Side-chain swaps in a nanobody against SarZ

The surface this nanobody covers on SarZ, a bacterial helix-turn-helix transcriptional regulator, is made of two helical stretches, far apart in sequence, and a bit of adjoining loop. Every structure and outcome here is a computational prediction, and none comes from an assay.

Target sequence: MCFALYAASNTLTRTYRSLLEPLDLTYPQFVVMMALWEQDSVCITHLATCTKLGLPTMTPLLKRLEDKKLLKREASPADDRQKLIVLTTEGKALAVQGEAVTKEAFRQTGFQQSEAMQLLDLCHQMLKRMETDESL

Starting nanobody: QVQLVESGGGLVQAGGSLRLSCAASGFPVSTTVQAWYRQAPGKEREWVAAIRLDPSNTKYADSVKGRFTISRDNAKNTVYLQMNSLKPEDTAVYYCYVLGSSIYWGQGTQVTVSA

Folding the sequences together gives this model.
């Protein structure tokens, strides 16, 4: 049970690392970018929730992405004390390449679409059952 | 519709130079990330260099830093790899790689560096 998930996760991470080399992105950085491509201009706590990364991890990760000119931290129009994480033009443009990476990583698994959807559902069910809140 | 045509490979003596070209058609290279990979006999394909949407944003594998330079000419829709101070260890088939809406690979060009 646990070893199979561990081995699958590690193998997929290595696949992403290889595919992400030309983009100069680590896998956690790519996960954050994927969340922003889905919903731009969000606060750090939203990103932490979506990515399952803790705030202490998120802060230096965002600084790295900002140094790479892929995002900026801007004051919220609704609340000057709140910072929003906003994609740059270059960061938005990489969404196309991000989709291609995800498709290739999926192709390398050898899964059919239906198999991938079943796995996704089982993973979501497991996470929901192991968490104490209803953040799914 | 998408086509990548590599050229510039060949046989060269150690210490020499080669310039690889990858002419792209079907999309503008300015909207994509490009890279060069290589595969030596009996080894896995490895990443060599990348150039991103901003062409000043380049990165190199440690084994080629200071010797290889990746560049792009948007007007000619072509990506280059200038390879200087070549070593026998650089002998491989070199592949052009484009990361656009999909991943595209060239057919490969042989580079052979003799001692």
């Amino acid at each position: 049970m646990c070893f199979a998930l561990y081995a699958a996760s590690n193998t997929l991470t290595r696949t992403y690392r290889s595919l992400l080399e030309p983009l100069d992105l680590t896998y956690p950085q790519f996960v954050v970018m994927m969340a922003l491509w889905e919903q731009d201009s969000v606060c750090i706590t939203h990103l932490a929730t979506c990515t399952k990364l803790g705030l202490p991890t998120m802060t230096p990760l965002l600084k790295r992405l900002e140094d790479k000119k892929l995002l900026k931290r801007e004051a919220s129009p609704a609340d000057d004390r709140q910072k929003l994480i906003v994609l740059t033009t270059e960061g938005k443009a990489l969404a196309v390449q991000g989709e291609a990476v995800t498709k290739e990583a999926f192709r390398q698994t050898g899964f059919q679409q239906s198999e991938a959807m079943q796995l996704l559902d089982l993973c979501h069910q497991m996470l929901k059952r192991m968490e104490t809140d209803e953040s799914l | 519709q998408v086509q990548l045509v590599e050229s510039g490979g060949g046989l060269v003596q150690a210490g020499g130079s080669l310039r690889l070209s990858c002419a792209a058609s079907g999309f503008p290279v300015s909207t994509t990330v490009q890279a060069w990979y290589r595969q030596a006999p009996g080894k896995e394909r490895e990443w060599v260099a990348a150039i991103r949407l901003d062409p000043s944003n380049t990165k190199y594998a440690d084994s080629v830093k200071g010797r290889f330079t990746i560049s792009r000419d948007n007007a000619k829709n072509t990506v280059y790899l200038q390879m200087n101070s070549l070593k026998p260890e650089d002998t491989a088939v070199y592949y052009c790689y484009v990361l656009g809406s999909s991943i595209y690979w060239g057919q490969g060009t042989q580079v052979t560096v003799s001692a």

On the target, one stretch runs from Ser18 to Leu23, with Asp24 in the loop after it, and the other from Glu90 to Glu104. Numbering is sequential along each chain and follows no antibody scheme. Each design is built on, and compared with, the best one so far, which I call the template. The first template is the starting nanobody, which has no reliably modeled position on the target.

1. The models suggest that Thr31→Leu in CDR1 with Ser101→Met in CDR3 leaves binding about unchanged. Both swaps replace a small hydroxyl side chain with a larger, greasy one. Neither version docks convincingly, so there are no contacts to interpret, and the template stays.

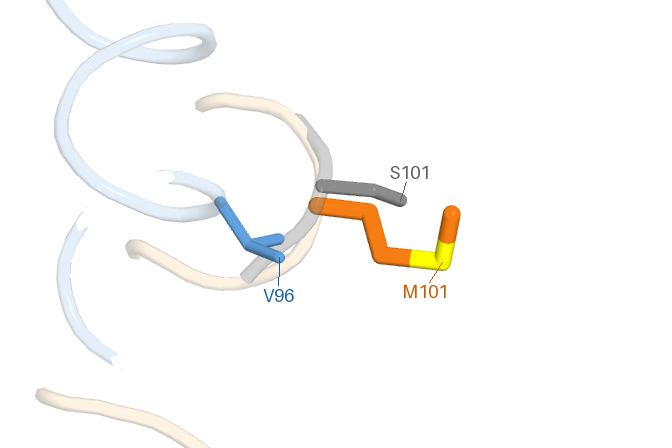
Ser101→Met is shown with target Val96, with the old side chain gray, the new one orange and the target's residues blue. Only one of the repeated predictions is pictured each time, with dashes for its possible hydrogen bonds; the text counts only contacts that most of the models share.

2. Computationally, the binder carrying Ala35→Ile in CDR1 and Leu99→Ile in CDR3 compares unfavorably with the template. Isoleucine adds bulk at 35 and moves the branch closer to the backbone at 99. With no trustworthy pose on either side, the cause is unclear. Both swaps are dropped.

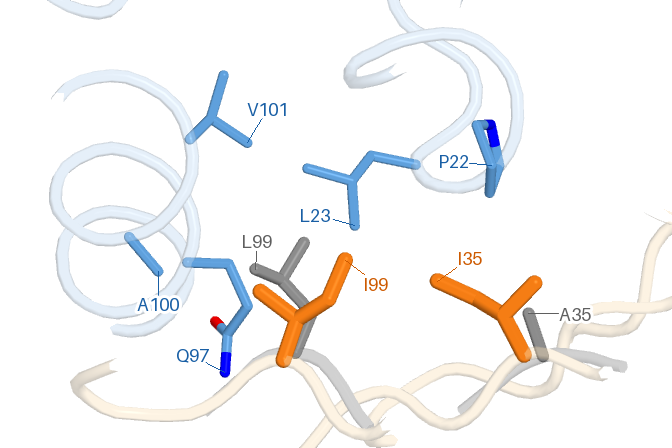
Leu99→Ile and Ala35→Ile are shown with target Pro22, Leu23, Gln97, Ala100 and Val101.

3. Predicted binding with Lys59→Gln in CDR2 and Ser101→Phe in CDR3 worsens. The design gives up a positive charge and gains an aromatic ring, but its placement is still uncertain, so contacts cannot say which matters. The starting sequence remains the template.

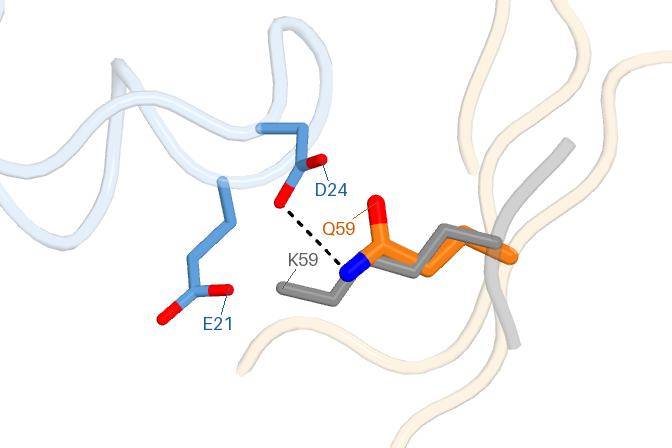
Lys59→Gln is shown with target Glu21 and Asp24.

4. Judged against the template, the design with Asp54→Asn in CDR2 and Ser102→Asp in CDR3 has a firmer predicted hold. A credible pose now appears, with binder Asn54 grazing target Glu90 and binder Asp102 grazing target Ala100 and Lys103. Removing a negative charge near a glutamate and adding one near a lysine both make electrostatic sense, though the contacts are light and neither swap is isolated. This becomes the template.

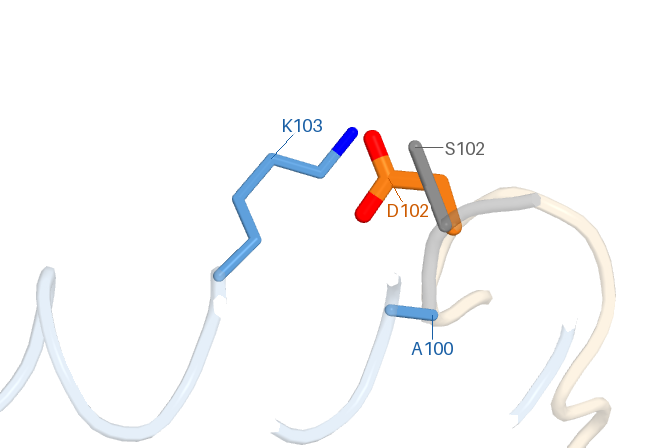
Ser102→Asp is shown with target Ala100 and Lys103.

5. Thr32→Arg in CDR1 with Arg52→Glu in CDR2 is predicted to reduce affinity sharply. In the template, Thr32 brushes target Gln97, and Arg52 brushes target Pro22, Leu23 and Asp24. After the swaps the pose is no longer dependable. Glu52 may be repelled by Asp24, or the long Arg32 may not fit. Neither is kept.

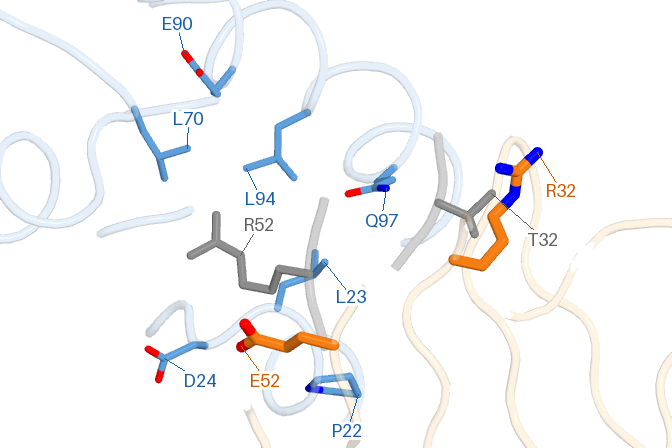
Arg52→Glu and Thr32→Arg are shown with target Pro22, Leu23, Asp24, Leu70, Glu90, Leu94 and Gln97.

6. The design with Tyr97→Trp and Leu99→Gln, both in CDR3, is predicted to bind far less strongly than the template. Binder Tyr97 rests on target Pro22, while Leu99 nestles against target Leu23, Gln97 and Val101 and makes a backbone hydrogen bond to that glutamine. The variant has no settled pose. A larger ring could disturb the fit on the proline, and a polar amide is probably a poor substitute for leucine among greasy neighbors. The template stays.

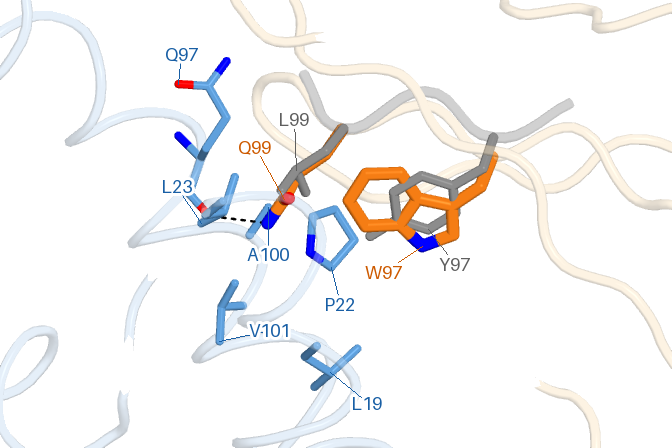
Leu99→Gln and Tyr97→Trp are shown with target Leu19, Pro22, Leu23, Gln97, Ala100 and Val101.

7. The modeled complex suggests that Ser101→Arg with Asp102→Gly in CDR3 makes no real difference to binding. The original pair only skims target Val96, Ala100 and Lys103. Arg101 still skims Val96 and Ala100, and Gly102 stays by Ala100. Losing the acid and the touch on Lys103 has no evident net cost, which suggests that this pairing contributes little. The template is unchanged.

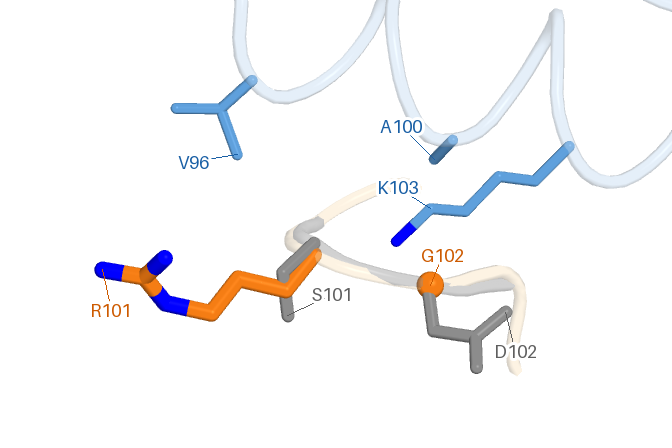
Ser101→Arg and Asp102→Gly are shown with target Val96, Ala100 and Lys103.

8. In the computation, the binder carrying Arg52→Leu in CDR2 and Asp102→Arg in CDR3 compares favorably with the template. Where Arg52 only brushed target Pro22, Leu23 and Asp24, Leu52 sits firmly against Leu23, and neighboring binder Leu53 gains packing on target Leu94. Arg102 keeps a light touch on target Ala100 but not on Lys103. Closer hydrophobic packing by CDR2 is a plausible explanation, although the swaps come together. Both go into the template.

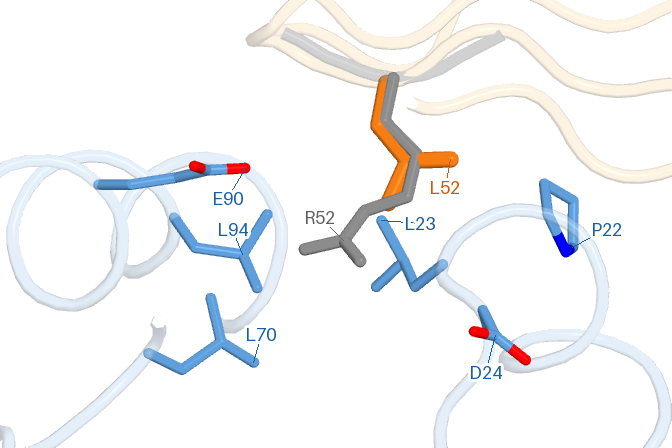
Arg52→Leu is shown with target Pro22, Leu23, Asp24, Leu70, Glu90 and Leu94.

9. Predicted binding with Leu99→Gln and Ser101→Phe in CDR3 worsens greatly. The template's Leu99 lies against target Leu23, Gln97 and Val101, and Ser101 just reaches Val96 and Ala100. The variant cannot be placed with confidence. Gln99 is shared with design 6, which points toward the loss of leucine, but Phe101 also appeared in the weaker design 3. Both are discarded.

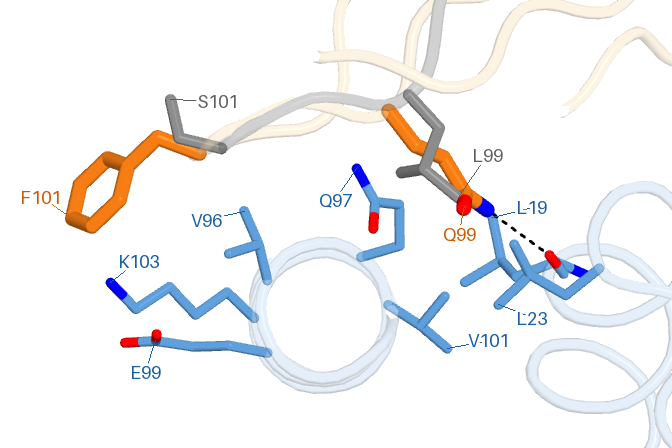
Leu99→Gln and Ser101→Phe are shown with target Leu19, Leu23, Val96, Gln97, Glu99, Val101 and Lys103.

10. Against the template, the design with Gln34→Asn in CDR1 and Leu52→Asn in CDR2 has a firmer modeled hold. Position 34 makes no consistent target contact before or after. Position 52 trades its packing on target Leu23 for glancing contact with Leu23 and Leu94. The contacts don't explain the gain, but it does suggest that 52 need not be hydrophobic. This is the new template.

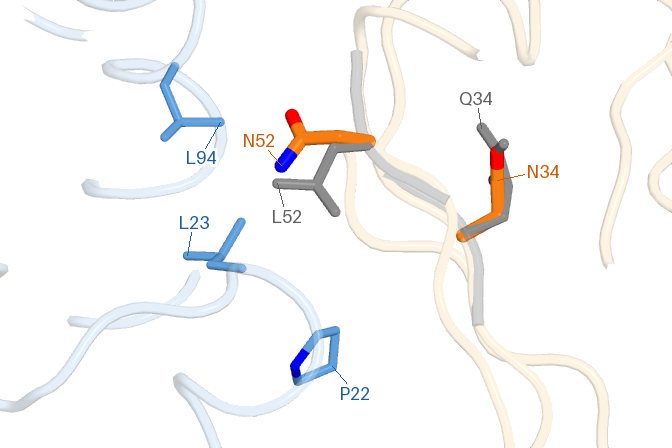
Leu52→Asn and Gln34→Asn are shown with target Pro22, Leu23 and Leu94.

11. Val33→Gly in CDR1 with Arg102→Tyr in CDR3 is strongly affinity-reducing in the prediction. Val33 fits against target Pro22, Leu23 and Gln97, whereas glycine scarcely reaches Pro22. Tyr102, like the arginine, only grazes target Ala100. Elsewhere, binder Ala35 loses its packing on Pro22, and Leu53 loses target Ala93 and Leu94. Binder Tyr37 gains hydrogen bonds to target Ser18, including its backbone, and Ala50 now packs against target Glu21. My inference is that the binder shifts without the valine, and the new contacts fail to compensate. The template stays.

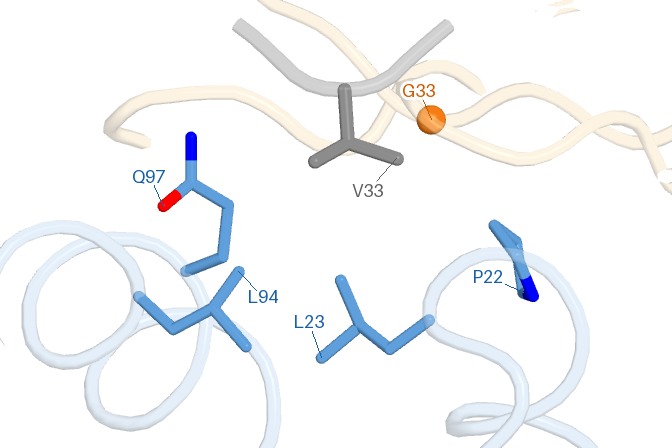
Val33→Gly is shown with target Pro22, Leu23, Leu94 and Gln97.

12. The design with Tyr97→Arg and Ile103→Thr in CDR3 is expected to bind much less strongly than the template. Tyr97 covers target Pro22, and Ile103 leans on target Glu104. With the swaps, no reliable pose remains. Arginine lacks the aromatic face that suits a proline ring, and threonine offers less nonpolar surface to the glutamate's carbon chain, so either could be responsible. Neither carries forward.

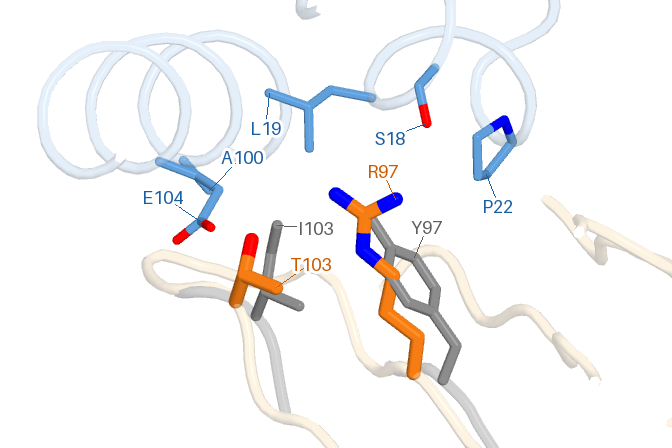
Tyr97→Arg and Ile103→Thr are shown with target Ser18, Leu19, Pro22, Ala100 and Glu104.

13. The models suggest that Ala50→Phe in CDR2 with Tyr97→Asn in CDR3 loosens binding greatly. Both original residues press on target Pro22, and the variant no longer docks convincingly. Phenylalanine may overfill the space of a methyl group, while asparagine is probably too short to cover the proline as tyrosine does. The template is retained.

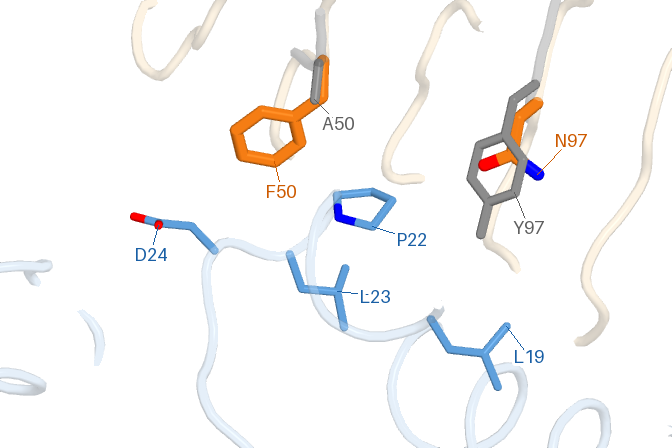
Ala50→Phe and Tyr97→Asn are shown with target Leu19, Pro22, Leu23 and Asp24.

14. Computationally, the binder carrying Ser101→Trp and Arg102→Phe in CDR3 compares very unfavorably with the template. Trp101 packs against target Val96, where serine only skimmed Val96 and Ala100, and Phe102 keeps the same faint touch on Ala100 as arginine. These contacts don't account for the drop, and they show that added packing need not mean better predicted binding. Both swaps are dropped.

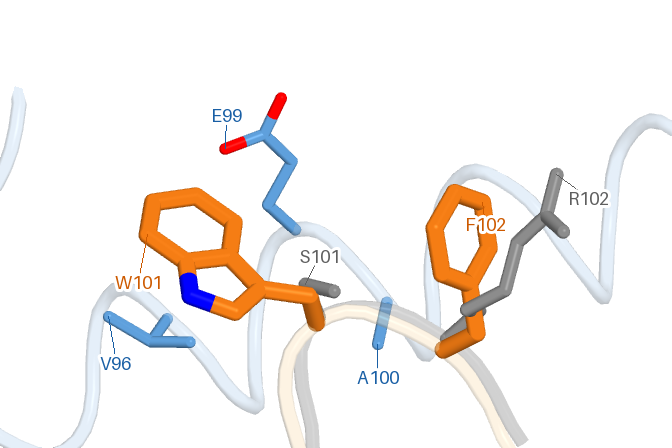
Ser101→Trp and Arg102→Phe are shown with target Val96, Glu99 and Ala100.

15. Modeled binding with Thr32→Val in CDR1 and Leu99→Arg in CDR3 worsens sharply. Thr32 lightly touches target Gln97, while Leu99 packs against Leu23 and Gln97 and makes its backbone hydrogen bond to the latter. The variant's placement is uncertain. Valine is close to threonine in shape, so the likelier cause is a long, charged side chain in the leucine's place, though it isn't tested alone. The template stays.

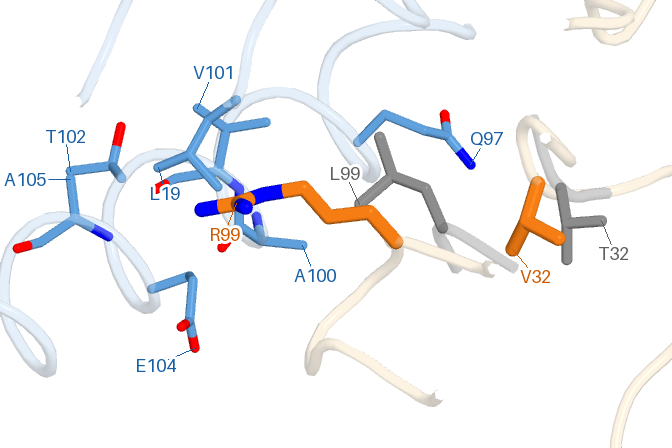
Leu99→Arg and Thr32→Val are overlaid on the template's pose, with target Leu19, Gln97, Ala100, Val101, Thr102, Glu104 and Ala105.

16. Judged against the template, the design with Ala35→Leu in CDR1 and Ser101→Met in CDR3 has a far looser predicted hold. Ala35 sits against target Pro22 and Ser101 grazes Val96 and Ala100, but the variant finds no dependable pose. Crowding at the proline would fit both this result and the one with Ile35 in design 2. Met101 was part of the neutral design 1, although that undocked background is weak evidence. Neither swap is kept.

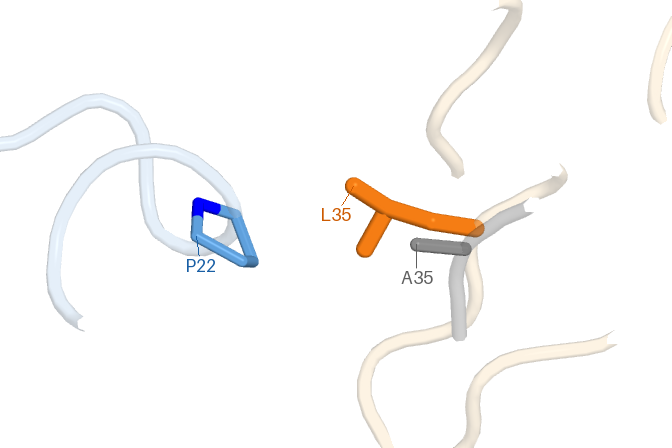
Ala35→Leu is shown with target Pro22.

17. Asn52→Gln with Asn54→Asp in CDR2 is predicted to be roughly affinity-neutral. Asn52 only brushes target Leu23 and Leu94, whereas the longer Gln52 packs against Leu23 and hydrogen-bonds to the backbone of target Pro22. However, Asp54 puts a negative charge close to target Glu90, which Asn54 merely grazed, and binder Val33 loses its packing on Pro22. The gains and losses may cancel, and the template stays.

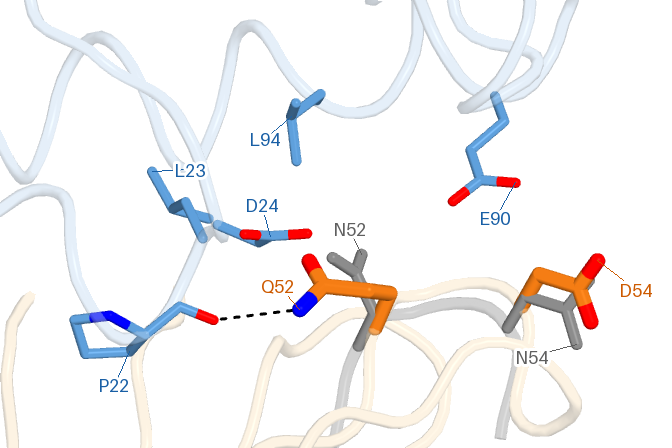
Asn52→Gln and Asn54→Asp are shown with target Pro22, Leu23, Asp24, Glu90 and Leu94.

The best overall is design 10, which differs from the start by Gln34→Asn, Arg52→Asn, Asp54→Asn and Ser102→Arg. It is predicted to bind far better than the starting nanobody, and its modeled interface is moderately confident.

Final nanobody: QVQLVESGGGLVQAGGSLRLSCAASGFPVSTTVNAWYRQAPGKEREWVAAINLNPSNTKYADSVKGRFTISRDNAKNTVYLQMNSLKPEDTAVYYCYVLGSRIYWGQGTQVTVSA

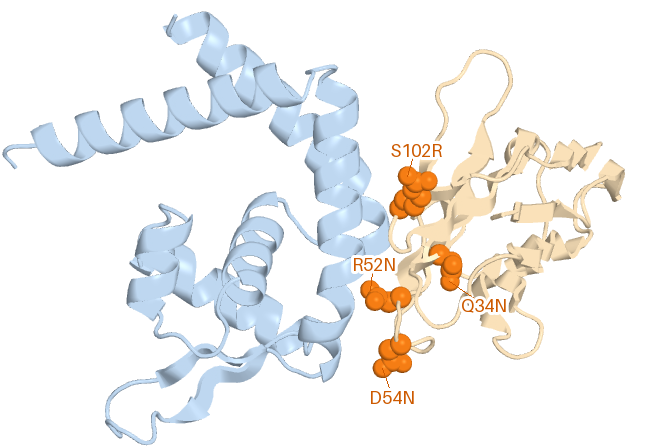
The whole final complex is shown with the target pale blue, the binder pale orange and the side chains that differ from the start as orange spheres.

So what does SarZ want from a binder? The predictions favor a close, largely nonpolar fit around target Pro22 and Leu23. Binder Val33, Ala35, Ala50 and Tyr97 surround the proline, while Val33 and Leu99 reach both Leu23 and target Gln97. That argues for valine at 33, small side chains at 35 and 50, tyrosine at 97 and leucine at 99. Every design that alters one of these fares worse, though always with a second swap present.

Around that center, the model has binder Thr31 and Leu99 making backbone hydrogen bonds to target Gln97, Leu53 packing on target Ala93 and Leu94, and Ile103 on target Glu104. The acidic edge suits binder Lys59, which forms salt bridges with target Glu21 and Asp24, and framework Trp47, which lies against Glu21. Near these acids and Glu90, the predictions lean toward neutral residues at binder 52 and 54, with Asn, Gln and Leu all workable at 52.

Binder positions 101 and 102 accept some changes of size and charge, but every design with an aromatic ring at either is predicted to bind worse. The other things the predictions count against are crowding the proline, stripping the side chain from 33, and putting a polar or charged residue at 99.